Engineer: How does a binder cover exposed hydrophobic side chains with acidic groups and backbone hydrogen-bonding partners right beside them? That is the problem at this site on a sulfur carrier protein.

The target sequence is: MAIEVRIPTILRTYTDGAKAVDGNGADLGELFTDLDSRHPGIAARLLDGGELRRFVNVYLNDEDVRFLDGISTALSDGDSVTILPAVAGGMK

The starting minibinder is: DLEGKLKRLAAELMNLAGDLRGYVDRVASKVENGDKSYSVQDVVDTIAEGKDAIEFVEEKLKKKGPNPGLERALRDLKEAVKKAEETLAKILQ

Analyst: Two binder helices lie across the target's Y59, L84 and acidic D62, E63 and D64. All structures and binding outcomes here are computed, not measured. Substitutions are in the binder, and each design is compared with the parent, the best design so far.

Engineer: Is L to R at position 2, with L to K at position 9, bad news for binding?

Analyst: Yes, predicted binding suffers greatly. In the parent's first helix, L9 rests against target Y59 and D62, while L2 only grazes D62. The design cannot be placed reliably, so lost hydrophobic packing is only a possible explanation. The parent stays.

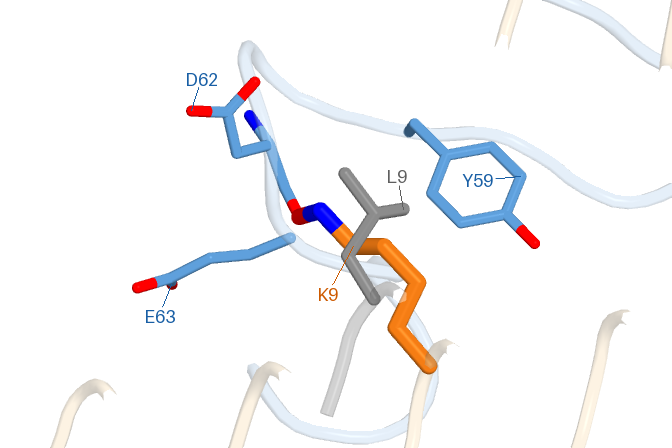
L to K at position 9 near target Y59, D62 and E63, with the old side chain gray, the new one orange and target residues blue. These views use one predicted model apiece and draw its polar contacts as dashes; the text goes by what most predictions agree on, which may be fewer bonds.

Engineer: Are R to L at position 8 and L to N at position 9 tolerated without loss of affinity?

Analyst: No, much of the predicted affinity is lost. Position 8 still meets target F67, but N9 trades packing against target Y59 and D62 for a hydrogen bond to the D62 backbone. That seems poor compensation for leucine's nonpolar surface. Neither substitution is kept.

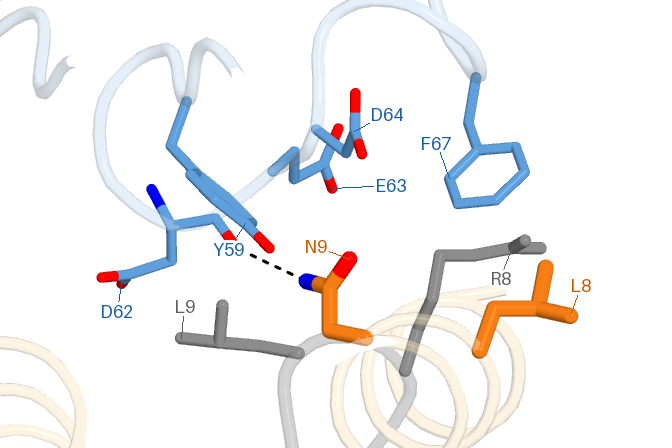
L to N at position 9 and R to L at position 8, near target Y59, D62 and F67.

Engineer: What happens to binding with D to K at position 52 and A to L at position 53?

Analyst: It probably deteriorates sharply, so the parent stays. On the second helix, D52 hydrogen-bonds to target T9 and pairs with R12, while A53 brushes target L84. No dependable arrangement emerges for this design, though lysine could plausibly repel that arginine.

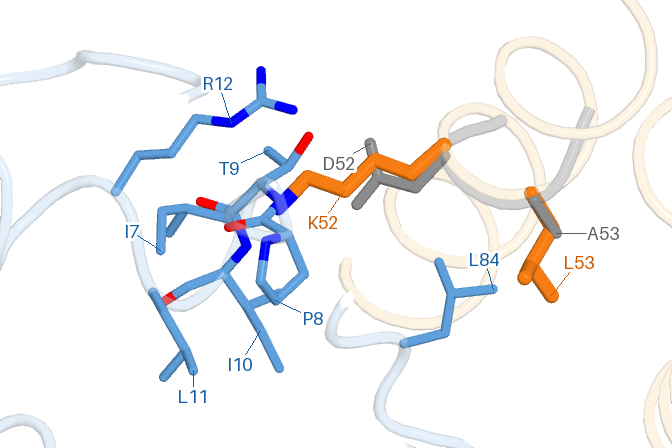
D to K at position 52 and A to L at position 53, overlaid on the parent's pose near target T9, R12 and L84.

Engineer: Do K to I at position 5 and F to S at position 56 spell trouble?

Analyst: Yes, modelled binding suffers badly, and both are dropped. Binder F56 covers target Y59, T82 and L84, whereas serine hardly reaches the last two. I5 touches target D62 and E63 but lacks lysine's salt bridge to E63. Either loss could matter.

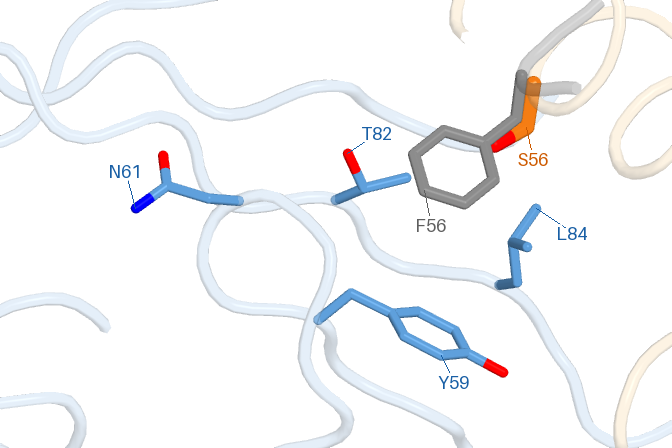
F to S at position 56, near target Y59, T82 and L84.

Engineer: Does affinity survive A to S at position 48 and K to N at position 64?

Analyst: Yes, predicted affinity is about unchanged. Serine sits against target T9 as alanine does, and N64 gives up a salt bridge to target D62, suggesting that this charge pair is dispensable. The parent stays.

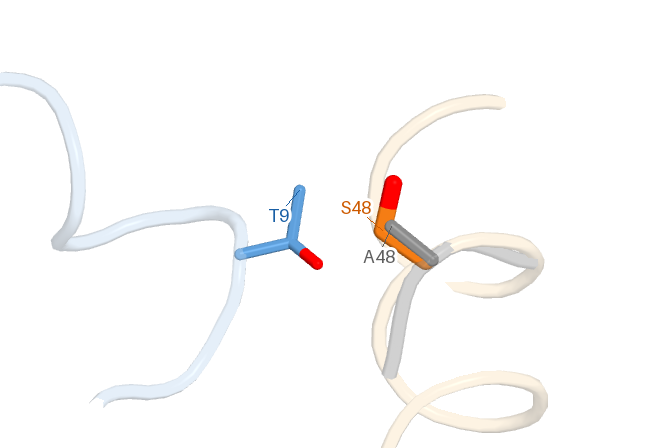
A to S at position 48, beside target T9.

Engineer: What happens when the binder carries E to N at position 49 and K to Y at position 64?

Analyst: Binding probably improves, and this becomes the parent. E49 contacts target V87 and bonds to its backbone; the shorter, neutral asparagine instead meets target P85 and bonds to the A86 backbone. Y64 replaces the salt bridge to target D62 with packing and a hydrogen bond. Either substitution could be responsible.

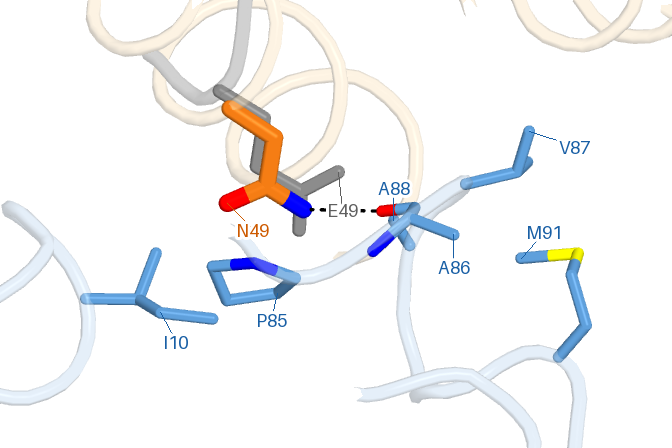
E to N at position 49, near target P85, A86 and V87.

Engineer: Is T to L at position 46, with Y to K at position 64, bad news?

Analyst: No, the prediction is neutral, and the parent stays. T46 skims target V87 and A88, while leucine makes no lasting contact. K64 restores the salt bridge to target D62. This hints that asparagine matters more than tyrosine in the previous gain.

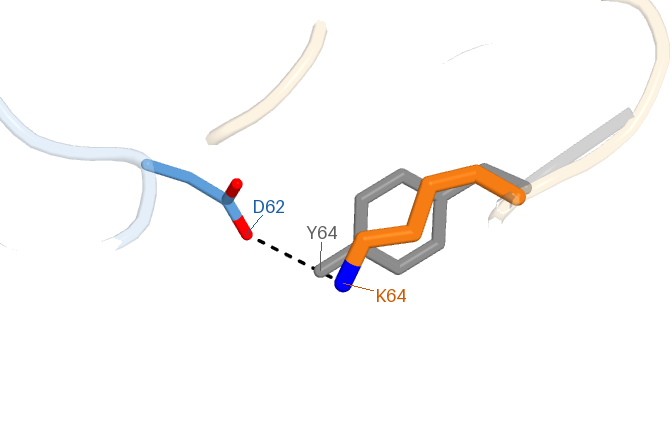
Y to K at position 64, beside target D62.

Engineer: Are E to S at position 12 and A to L at position 53 tolerated?

Analyst: Yes, and predicted affinity even improves, making this the parent. E12 touches target F67 but puts a negative charge near target D64. Serine removes that likely repulsion and hydrogen-bonds to target Y59 and D64. L53 extends alanine's faint contact into packing against target L84 and A86, so the credit cannot be divided.

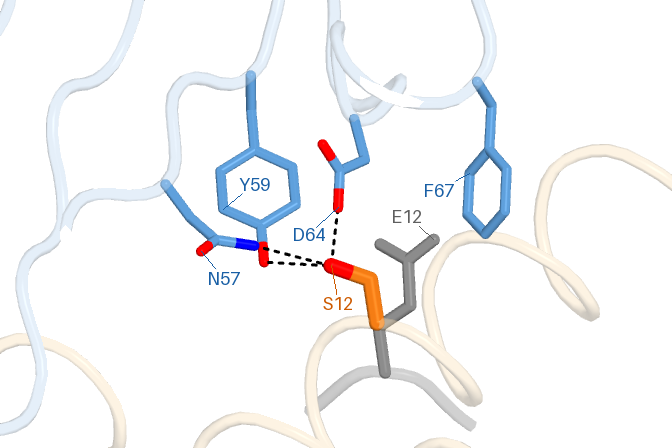
E to S at position 12, near target Y59, D64 and F67.

Engineer: How does binding respond to T to L at position 46 and N to F at position 49?

Analyst: It probably deteriorates severely. In this parent, T46 and N49 hydrogen-bond to the target backbone at A88 and A86, respectively. Leucine meets target V87 and phenylalanine spans P85 to V87, but both bonds vanish. Added hydrophobic contact apparently cannot replace them. Neither is kept.

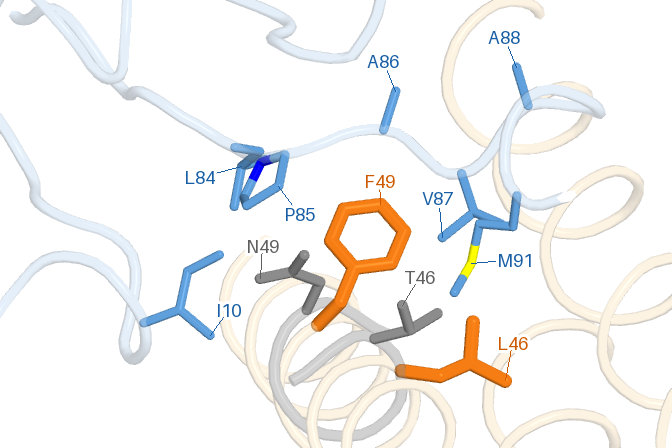
N to F at position 49 and T to L at position 46, near target P85, A86, V87 and A88.

Engineer: Does D to E at both positions 45 and 52 hurt binding?

Analyst: Yes, predicted binding suffers, so the parent stays. D45 lies against target I10 and A88, while E45 only grazes I10. E52 keeps the hydrogen bonds to target T9 and adds packing and a salt bridge to target R12, yet binder N49 loses its hold on target A86. The longer side chains may disturb the local fit.

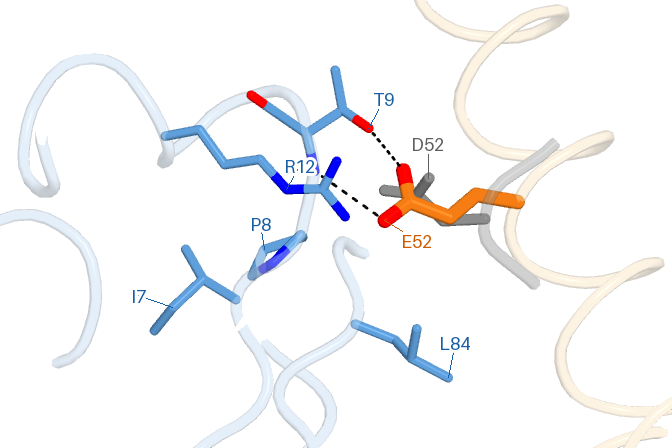
D to E at position 52, near target P8, T9 and R12.

Engineer: Can the binder take L to G at position 20 and N to D at position 49 without losing affinity?

Analyst: No, computed affinity falls steeply, and both are dropped. D49 touches target I10 and V87 but loses the A86 backbone bond, perhaps because aspartate lacks asparagine's hydrogen-bond donor. Position 20 makes little contact either way, though glycine may loosen the first helix.

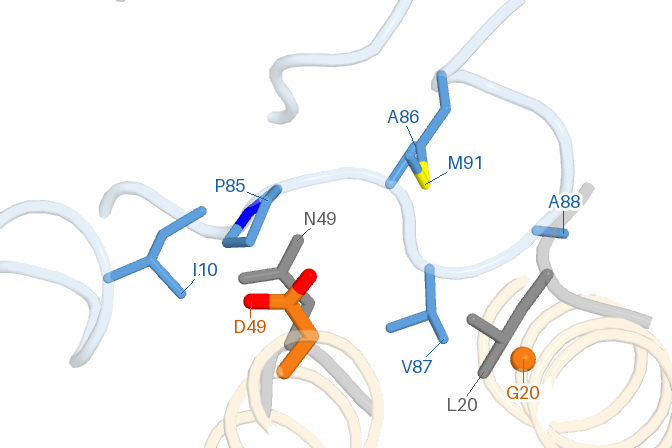
N to D at position 49 and L to G at position 20, near target I10, A86 and V87.

Engineer: What happens with R to M at position 8 and L to K at position 9?

Analyst: Binding probably becomes far weaker, so the parent stays. M8 retains contact with target F67 but loses the salt bridge to E63. K9 keeps target D62 but lets go of Y59. As with asparagine there, a polar replacement seems unable to cover that ring.

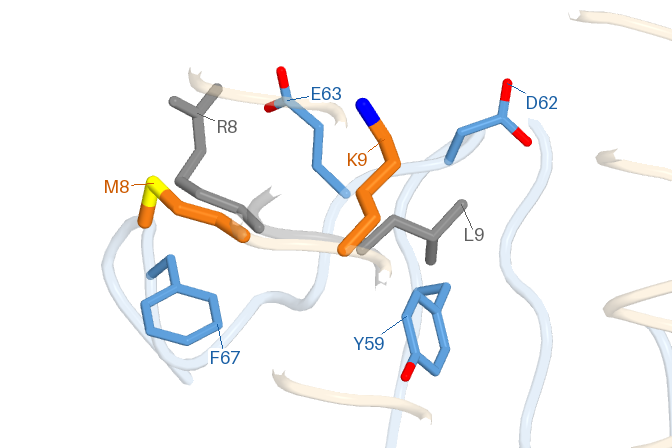
L to K at position 9 and R to M at position 8, near target Y59, D62, E63 and F67.

Engineer: Are L to I at position 20 and L to A at position 53 bad news?

Analyst: No, good news: predicted binding rises, and this becomes the parent. I20 settles against target A86, which L20 only brushes, perhaps because its branching fits better. A53 gives up leucine's packing against target L84 and A86, suggesting that bulk there is unnecessary.

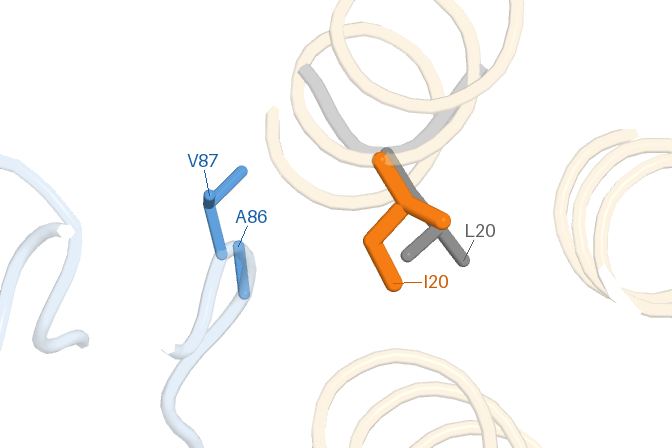
L to I at position 20, near target A86 and V87.

Engineer: Is affinity preserved with D to Y at position 19 and Q to R at position 41?

Analyst: Yes, it is expected to stay about level. Y19 keeps aspartate's contact with target F55 and adds A86, while binder L16 loses target N57. Position 41 has no stable contact either way. The parent stays.

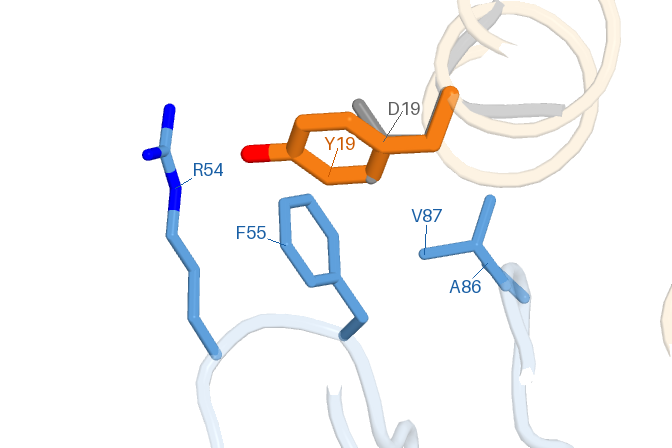
D to Y at position 19, near target F55 and A86.

Engineer: What do K to L at position 5 and D to L at position 19 do to binding?

Analyst: It probably stays level, and neither is kept. L5 still touches target E63 but loses D62 and the N61 backbone bond. L19 reaches target A86 as well as F55. These changes may offset each other, or both may matter little.

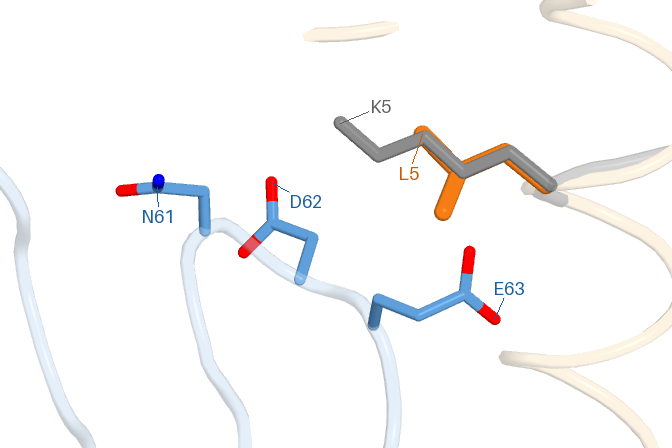
K to L at position 5, near target N61, D62 and E63.

Engineer: Is there harm in D to S at position 1 and E to K at position 58?

Analyst: No, the predicted effect is neutral. Neither position, at the chain's start or on the second helix, holds a contact with the target before or after. The parent stays.

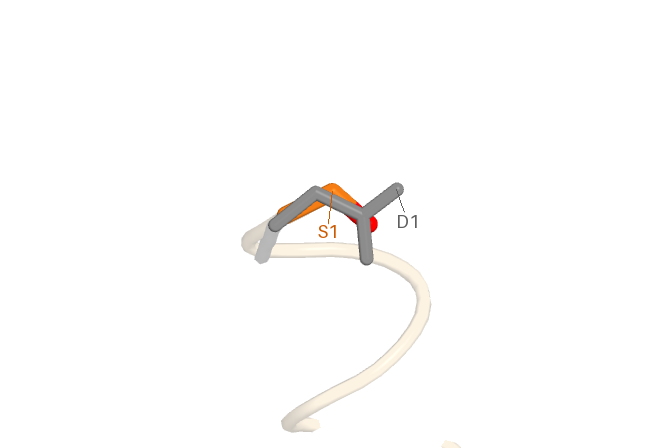
D to S at position 1, with no target residue close enough to draw.

Engineer: Are S to R at position 12 and D to M at position 42 tolerated?

Analyst: No, modelled affinity drops greatly, and neither is kept. Arginine pairs with target D64 and touches F67, but loses serine's hydrogen bonds to target Y59 and D64. M42 swaps a salt bridge with target K92 for packing along A88 to G90, and binder T46 loses its backbone bond to target A88. The original polar contacts apparently fit better.

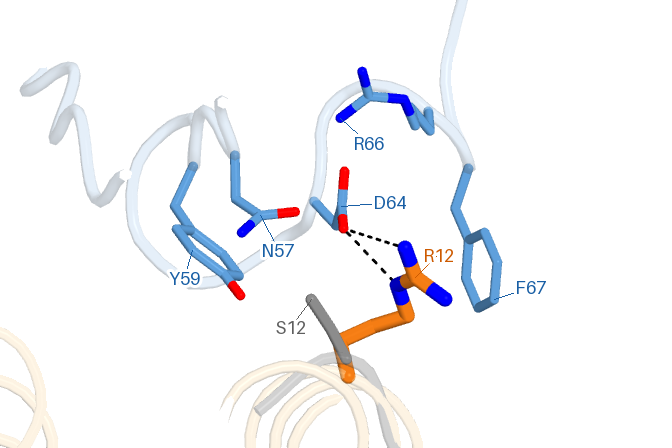
S to R at position 12, near target Y59, D64 and F67.

Engineer: Which design is best overall?

Analyst: The one with E to S at position 12, L to I at position 20, E to N at position 49 and K to Y at position 64. It is predicted to bind far better than the start, with a confidently modelled interface.

Its sequence is: DLEGKLKRLAASLMNLAGDIRGYVDRVASKVENGDKSYSVQDVVDTIANGKDAIEFVEEKLKKYGPNPGLERALRDLKEAVKKAEETLAKILQ

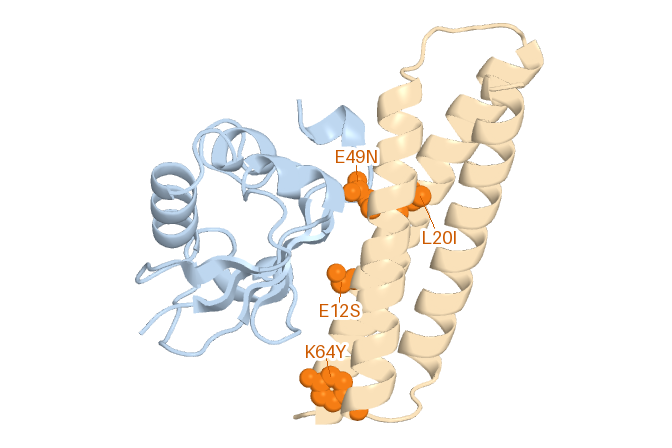
The whole final complex, with the target pale blue, the binder pale orange and side chains that differ from the start as orange spheres.

Engineer: What does this target want from a binder?

Analyst: The predictions favor hydrophobic binder residues L9 and F56 over the target's Y59 and L84 patch, and I20 against target A86. They favor compact hydrogen-bonding side chains nearby: S12 for target Y59 and D64, N49 and T46 for the target backbone at A86 and A88, and D52 for target T9. Binder R8 and D42 supply opposite charges for target E63 and K92, while positions 19, 48 and 64 appear permissive.

Because the substitutions come in pairs, individual roles remain inferences. The predictions argue against polar residues at binder position 9, a small one at 56, glutamate or arginine at 12, acidic or aromatic residues at 49, and a positive charge at 52.